The target is the phosphopantetheine attachment protein from Paenibacillus elgii: MLEERKDIRDSVLQILKEIISVDDAINRDDFLGEHGLDSIKAVSLIVSLEEHFDITFDDGELLFENFSSINNIQEMINKKFEDKSF

The starting nanobody, numbered sequentially along its chain: QVQLQESGGGLVQAGGSLRLSCAASGRLPDDFIMGWFRQAPGKEREFVAAVSLGDGVTYYADSVKGRFTISRDNAKNTVFLQMNSLKPEDTAVYYCAGWSFEPGGGSQYIKLYWGKGTQVTVSS

Computed backbone of the complex, before any changes:
């Protein structure tokens, strides 16, 4: 069963708050690297997203750019849910 | 290509200590990072600690700072997690993880490797 788009974004923001210093004012297109998302935190983010949404990112999807903003993360998750419901 | 093998898990009483090891085999990239995640029953997998094999910088989750120490032996491509003052809340499957960034046409890819996990059980 697919989550609502608002619920996905809210979950992503909650995960990000546990990993980097962001608040509700962050823009969905803001570059997360400027908000403290380094390589270790990016792996923590990837793991948290996979566990929370019960998905697995393929090697080709592990491009740092794909996790560089809330919108990019949400698009990755939406795509995984579309593939999962196939 | 990189394979990770954990050892050292087991059962220990609260207040006790355990030392986990993770050995990497295969050709490791420069600046390879190795570390540990854990997954407790009914919880999501969470970061524990990591160390860069390149520069030796270490990272810890707040929940383990002061109790856990990560270290490395670069000659053997092995990292160790010394876990002291263990609590029942530390009970989990501990997974070794390794990763690096690989260039790809002006972009960077994360190459992420996982071990099979080792059980740590802390009894009261």
């Amino acid at each position: 069963m697919l989550e609502e788009r608002k619920d996905i974004r809210d979950s992503v923001l909650q995960i990000l708050k546990e990993i980097i210093s962001v608040d509700d004012a962050i823009n969905r297109d803001d570059f997360l690297g400027e908000h403290g998302l380094d390589s270790i935190k990016a792996v923590s983010l990837i793991v948290s997203l996979e566990e929370h949404f019960d998905i697995t990112f393929d090697d080709g999807e592990l491009l740092f750019e794909n996790f560089s903003s809330i919108n990019n993360i949400q698009e990755m998750i939406n795509k995984k849910f579309e593939d999962k419901s196939f | 290509q990189v394979q990770l093998q954990e050892s050292g898990g087991g059962l220990v009483q609260a207040g006790g200590s355990l030392r986990l090891s993770c050995a990497a085999s295969g050709r490791l990239p420069d600046d390879f990072i190795m570390g540990w995640f854990r997954q407790a029953p009914g919880k999501e997998r969470e970061f524990v600690a990591a160390v860069s094999l390149g520069d030796g910088v270490t990272y810890y989750a707040d929940s383990v700072k002061g109790r856990f120490t990560i270290s490395r032996d670069n000659a053997k491509n092995t990292v160790f997690l010394q876990m002291n003052s263990l609590k029942p809340e530390d009970t989990a499957v501990y997974y070794c993880a390794g990763w690096s960034f690989e260039p790809g046409g002006g972009s960077q890819y994360i190459k992420l490797y996982w071990g099979k996990g080792t059980q740590v059980t802390v009894s009261s």

All the structures here, and every gain, loss or tie in binding, are computational estimates rather than measurements.

Predicted affinity with Y109I+I110L: about level with the starting design, which remains the current lead. Both replacements sit in the binder's CDR3. I109 rests against target L63 as the tyrosine did, while L110 keeps the backbone hydrogen bond to target L62 and adds packing against it and V43. Elsewhere, binder W99 gains a hydrogen bond to target S39 and binder S107 leaves target L63, with no apparent net benefit.

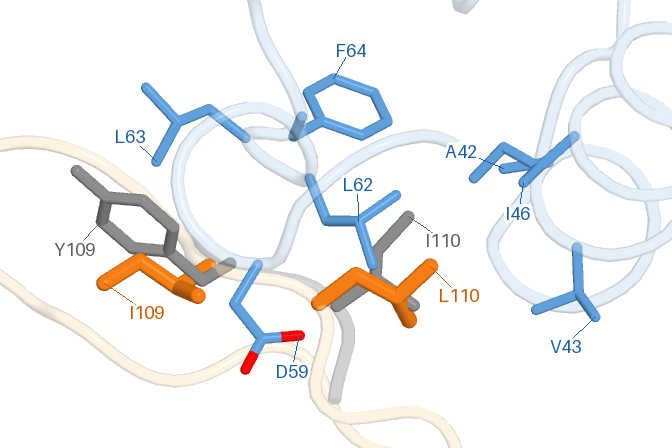
Y109I+I110L near target V43, L62 and L63, with old side chains in gray, new ones in orange and target residues in blue. In every panel, a dashed line is a polar contact in that particular model; the text goes by what most predictions agree on, which may be fewer bonds.

The F101N+I110Y candidate should bind about as well as the current lead, so neither replacement is kept. In CDR3, the smaller N101 loses target S39 but still meets F64. Y110 keeps its backbone bond and spreads its ring over target A42, I46, L62 and F64. That added nonpolar contact may offset the ring lost at 101.

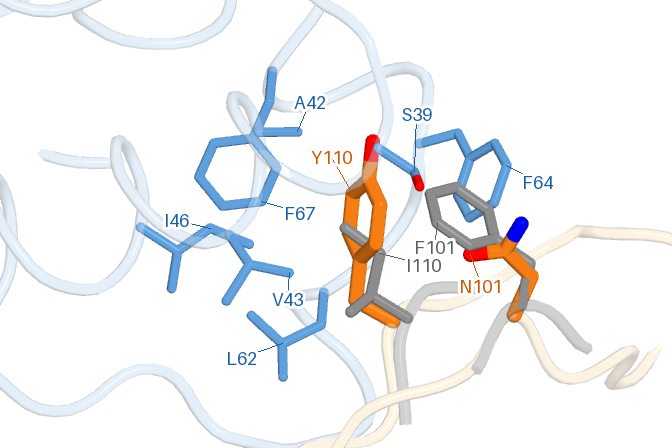
F101N+I110Y with target S39, A42, I46, L62 and F64.

Where P29A+S107D is made, predicted affinity climbs, and this candidate becomes the current lead. Binder position 29, in CDR1, has no stable contact before or after. In CDR3, S107 lay against target L63, whereas D107 sits near the like charge of target E65, normally a liability. Binder R45 gains a backbone hydrogen bond to target E51 and some packing shifts, but the contacts don't clearly explain the gain.

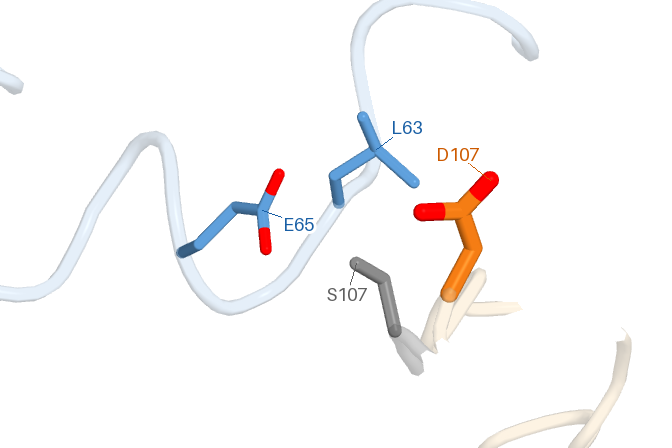
S107D beside target L63 and E65.

In terms of predicted binding, Y59G+Q108L is superior to the current lead, and both replacements carry forward. Binder Y59, in CDR2, had hydrogen bonded to the backbone of target I19 and leaned on I40 and K41. Glycine only grazes target I40, which binder F47 now contacts again. In CDR3, L108 keeps the backbone bond to target F64 and also packs against it. Leucine suits an aromatic neighbor, though either replacement could be responsible.

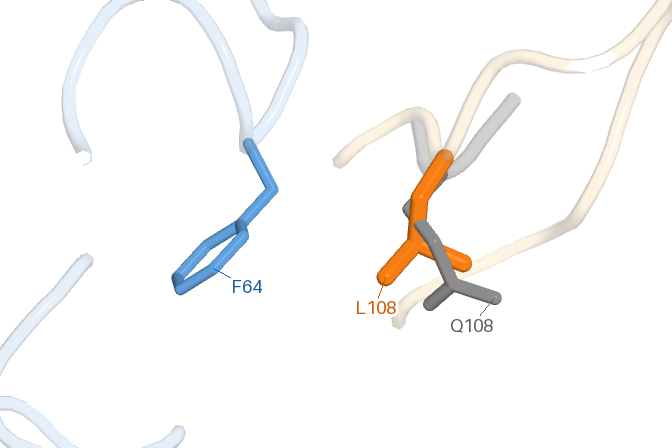
Q108L next to target F64.

As far as modelled binding goes, I33L+V57S+L108S is strongly detrimental. In the binder's CDR1, L33 holds target I40 but lets go of S39, while position 57 in CDR2 only brushes target I40 either way. S108 retains the backbone bond to target F64 without the packing. Thinner contact at two sites probably outweighs the salt bridge that binder K111 gains with target D59.

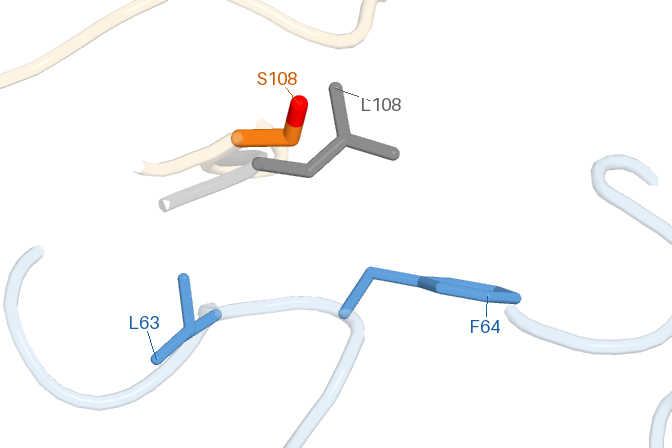
L108S with target L63 and F64.

The binder is changed by I110V+L112F, and what follows for predicted binding is severe impairment. In the current lead, these CDR3 residues lie against target L62 and V43 respectively, with I110 also bonding to the target backbone. The candidate cannot be placed reliably on the target, so there are no new contacts to interpret.

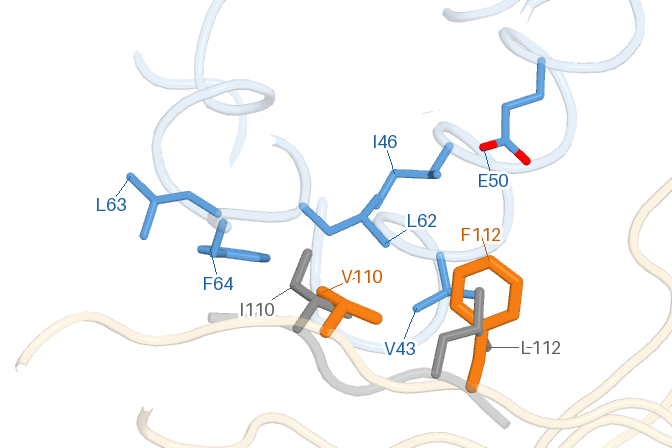
I110V+L112F with target V43, I46 and L62.

Predicted affinity with F101P+Y109N: a steep decline from the current lead. Binder P101 still meets target S39 but loses F64, and N109 only skims target D59, L62 and L63, where tyrosine had packed against L63. Removing two aromatic rings likely costs buried surface, and proline may also constrain CDR3 awkwardly.

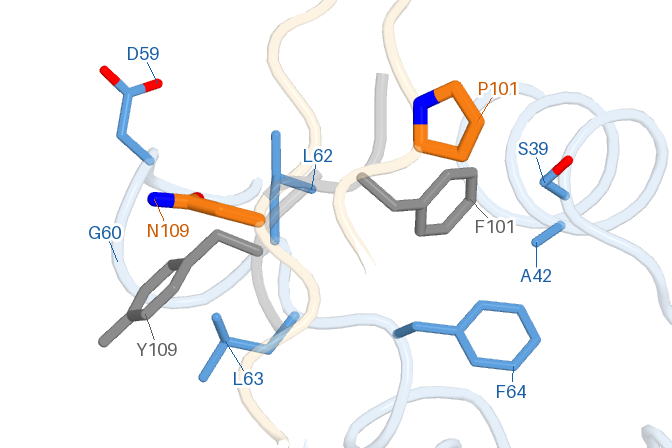
F101P+Y109N near target S39, D59, L62, L63 and F64.

The Y109R+I110M candidate should bind far less avidly than the current lead. The contacts don't show why: R109 still lies on target L63, and M110 keeps its hold on target L62 while reaching V43 and I46. One possibility is that a charged side chain is a poor cover for the target's nonpolar L63.

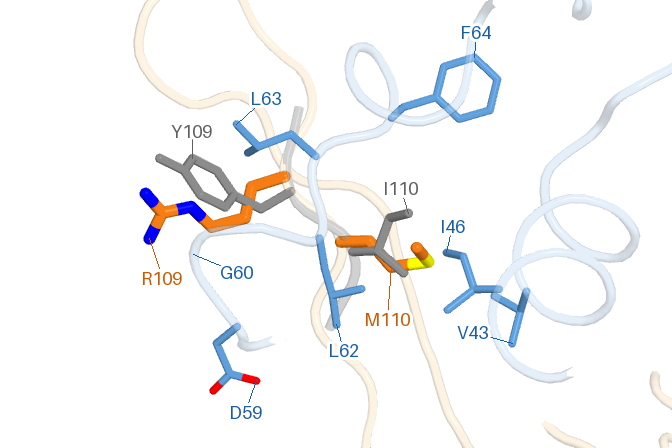
Y109R+I110M with target V43, I46, L62 and L63.

With S52I+G104I, computed affinity rises, and the pair joins the current lead. Binder S52, in CDR2, had no lasting contact, but isoleucine reaches target I40, a natural hydrophobic match. Binder Y109 also picks up target G60, while binder F101 loses target F64. The new isoleucine pairing is a plausible cause, although position 104 in CDR3, without a stable contact in either form, could act through loop shape.

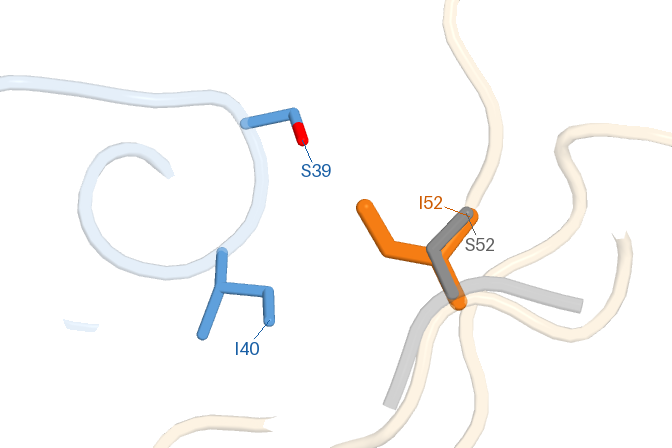
S52I beside target S39 and I40.

In terms of binding, L108R+I110L is expected to leave the binder far inferior to the current lead. R108 preserves both the backbone bond and the packing with target F64, and L110 keeps its bond while adding packing on target V43 and L62, so lost contact is no explanation. Since I110L was tolerated alongside Y109I, suspicion falls on placing a charge beside the target's phenyl ring.

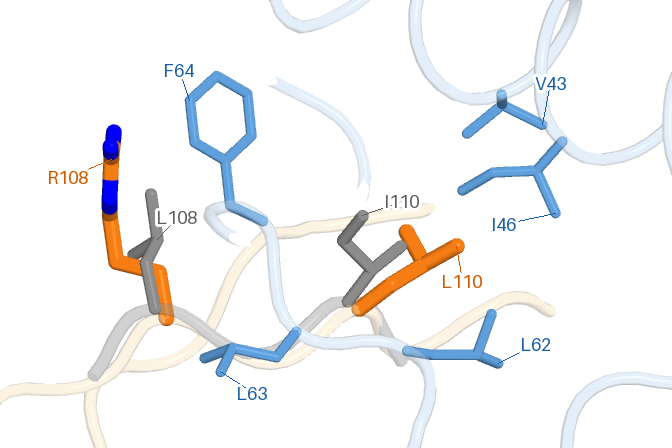
L108R+I110L near target V43, L62 and F64.

For predicted binding, A50S+G59K is highly detrimental. Both replacements are in CDR2. S50 touches target I40 as alanine did, and K59, unlike glycine, packs there too and forms a salt bridge with target D38. However, binder I52 loses target I40, and binder I33 and F47 lose target S39 and S44 respectively. Added bulk and polarity may disrupt this hydrophobic cluster by more than a salt bridge repays.

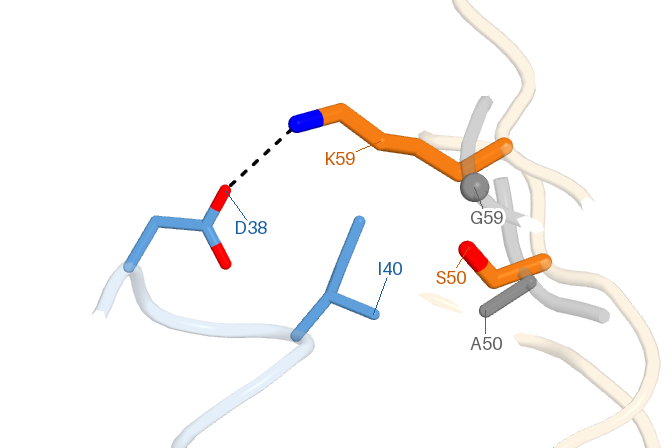
A50S+G59K with target D38 and I40.

Changing the binder by I52S+I110P brings a large predicted impairment. Going back to serine at 52 leaves only a glancing contact with target I40. P110 lies against target L62, but proline has no amide hydrogen to donate, and the backbone bond to that residue disappears. Either loss could account for the result.

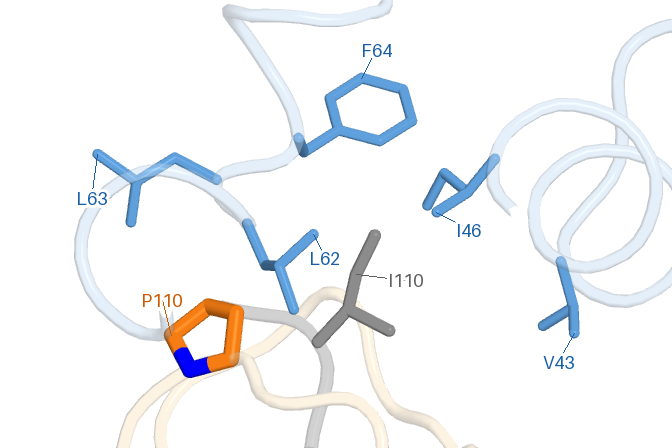
I110P near target V43, L62 and F64.

Computed affinity with F101R+I110Q: a sharp decline from the current lead. R101 trades packing on target S39 for a hydrogen bond, and Q110 touches target L62 but loses the backbone bond. Binder W99 also gives up its contacts with target S39 and I40, suggesting that these polar replacements unsettle more of CDR3 than their own sites.

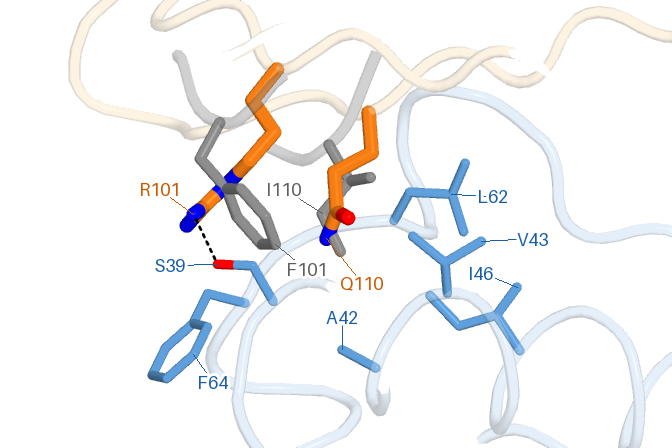
F101R+I110Q with target S39, V43 and L62.

The L108H+L112F candidate is expected to bind much less avidly than the current lead. H108 keeps the backbone bond to target F64 but exchanges packing there for hydrogen bonds to target E65. F112 extends beyond leucine's contact with target V43 to I46 and L62. Polar bonds may be poor compensation for nonpolar packing, or the ring at 112 may be too bulky.

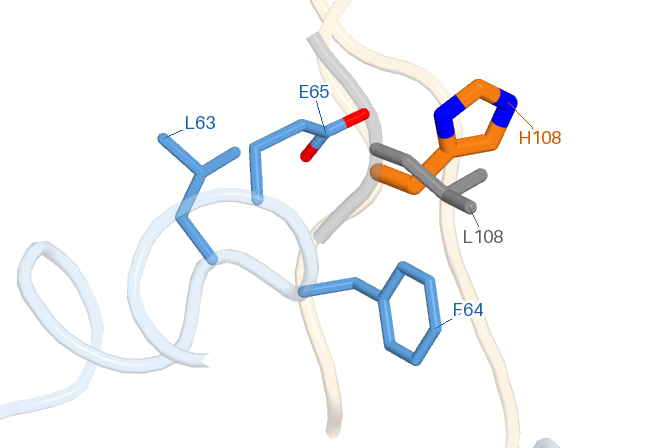
L108H beside target L63, F64 and E65.

Where F101Y+P103L+Y109W is made, predicted affinity climbs, and all three CDR3 replacements enter the current lead. Y101 keeps the packing on target S39 and adds a hydrogen bond to its backbone. The larger W109 covers target L62 as well as G60 and L63, while position 103 makes no persistent contact before or after. Both aromatic replacements extend existing contacts, which may be why the set works, though none is tested alone.

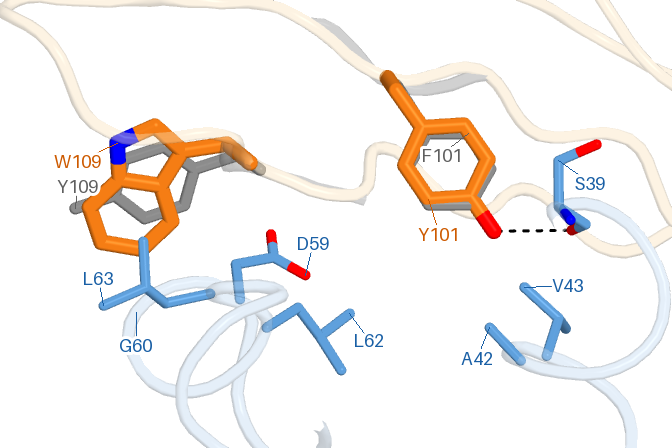
F101Y+Y109W with target S39, G60, L62 and L63.

In terms of modelled binding, Y101N+L108Y is markedly inferior to the current lead. N101 can hydrogen bond to target S39 but no longer packs against it. Y108 holds the backbone bond to target F64 yet loses leucine's packing, so an aromatic ring does not automatically find its aromatic neighbor. Both losses may contribute.

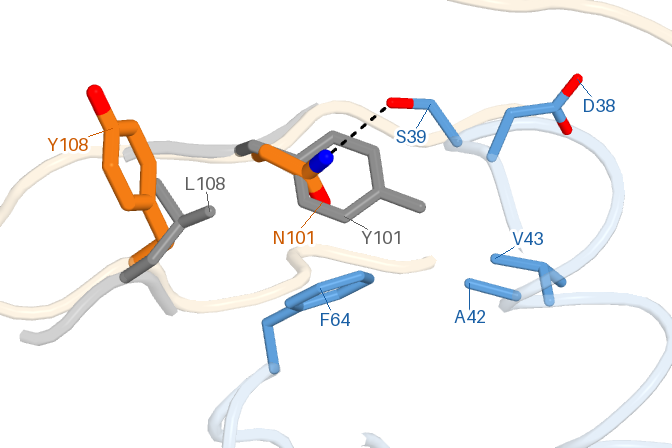
Y101N+L108Y near target S39 and F64.

As far as predicted binding goes, V57T+L108Y+L112E is very detrimental. T57 stays at the fringe of target I40, and Y108 again fails to pack against target F64. E112 leaves target V43 for L62 and brings its negative charge close to target E50. Repulsion and lost hydrophobic contact are likely causes, especially as binder framework residues F37 and R45 also lose target V43 and V47 respectively.

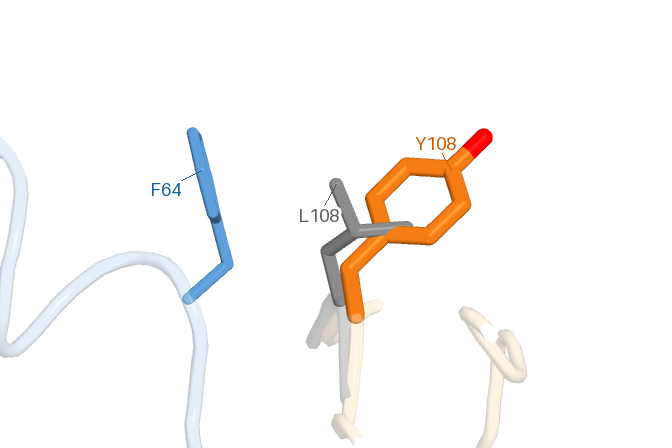
L108Y next to target F64.

The binder is changed by I33T+L112F, and the computed result is a major impairment of binding. I33 had packed against target S39 and I40, while the smaller, more polar threonine hardly reaches I40. F112 keeps target V43 and adds V47, but binder F37 and R45 respectively lose those same valines. The ring may be displacing useful framework contacts.

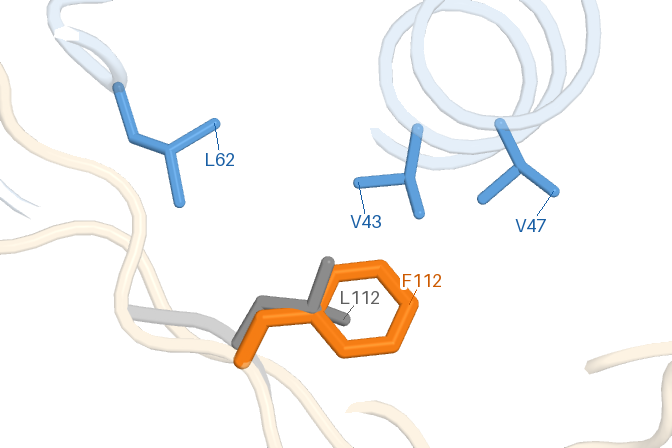
L112F with target V43, V47 and L62.

Predicted affinity with Y101R+L108M: a large decline from the current lead. M108 preserves both kinds of contact with target F64. R101 hydrogen bonds to target S39, but without tyrosine's packing or its bond to the backbone. That points tentatively to position 101, although methionine's flexibility could also carry a cost.

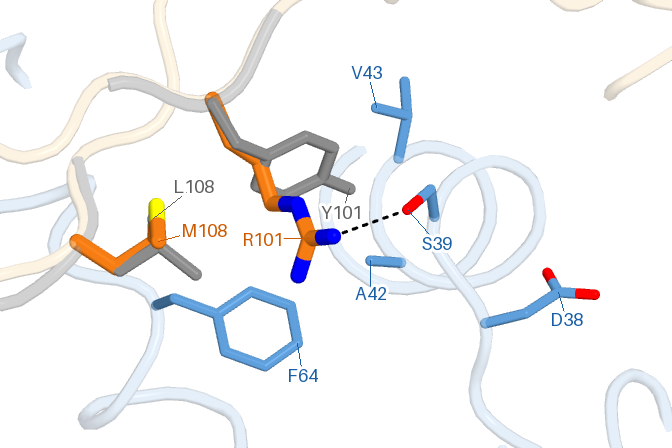
Y101R+L108M near target D38, S39 and F64.

The best design overall is therefore P29A+S52I+Y59G+F101Y+P103L+G104I+S107D+Q108L+Y109W, which has a confidently modelled interface and is predicted to bind far better than the starting nanobody.

Its sequence is: QVQLQESGGGLVQAGGSLRLSCAASGRLADDFIMGWFRQAPGKEREFVAAVILGDGVTGYADSVKGRFTISRDNAKNTVFLQMNSLKPEDTAVYYCAGWSYELIGGDLWIKLYWGKGTQVTVSS

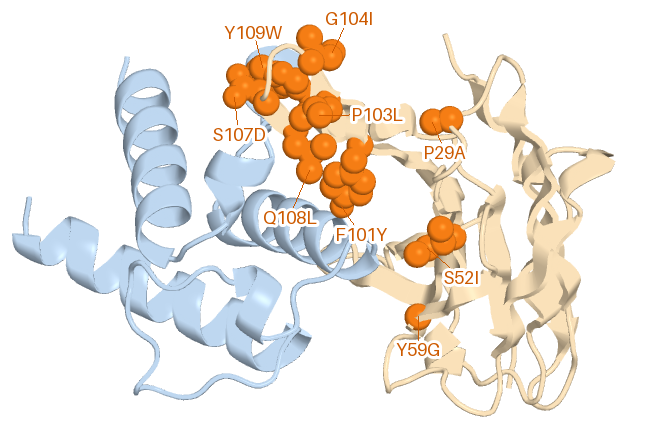
The final complex, with the target in pale blue, the binder in pale orange and side chains that differ from the start as orange spheres.

For this target, the predictions favor a mostly hydrophobic binding surface joined to backbone pairing by CDR3. Target I40 is best surrounded by binder I33, F47, A50, I52 and W99, with glycine at 59 perhaps leaving them room. Binder F37, L112 and W114 cover the target's V43 and V47, while binder E44 and R45 meet target E51. Binder positions 108 and 110 make the backbone bonds to target F64 and L62. Around those bonds, the favored binder side chains are leucine at 108, a large aromatic such as tryptophan at 109, and isoleucine at 110, where leucine and tyrosine each also appear in a neutral candidate. At binder position 101, tyrosine offers both packing and a hydrogen bond to target S39.

The predictions argue against proline or glutamine at binder position 110, arginine at 101, 108 or 109, phenylalanine or glutamate at 112, and small polar residues in the cluster around target I40. Because the replacements always come in groups, these preferences are inferences. Extra contacts or a new salt bridge are no guarantee of better predicted binding, particularly when they come at the expense of existing nonpolar packing.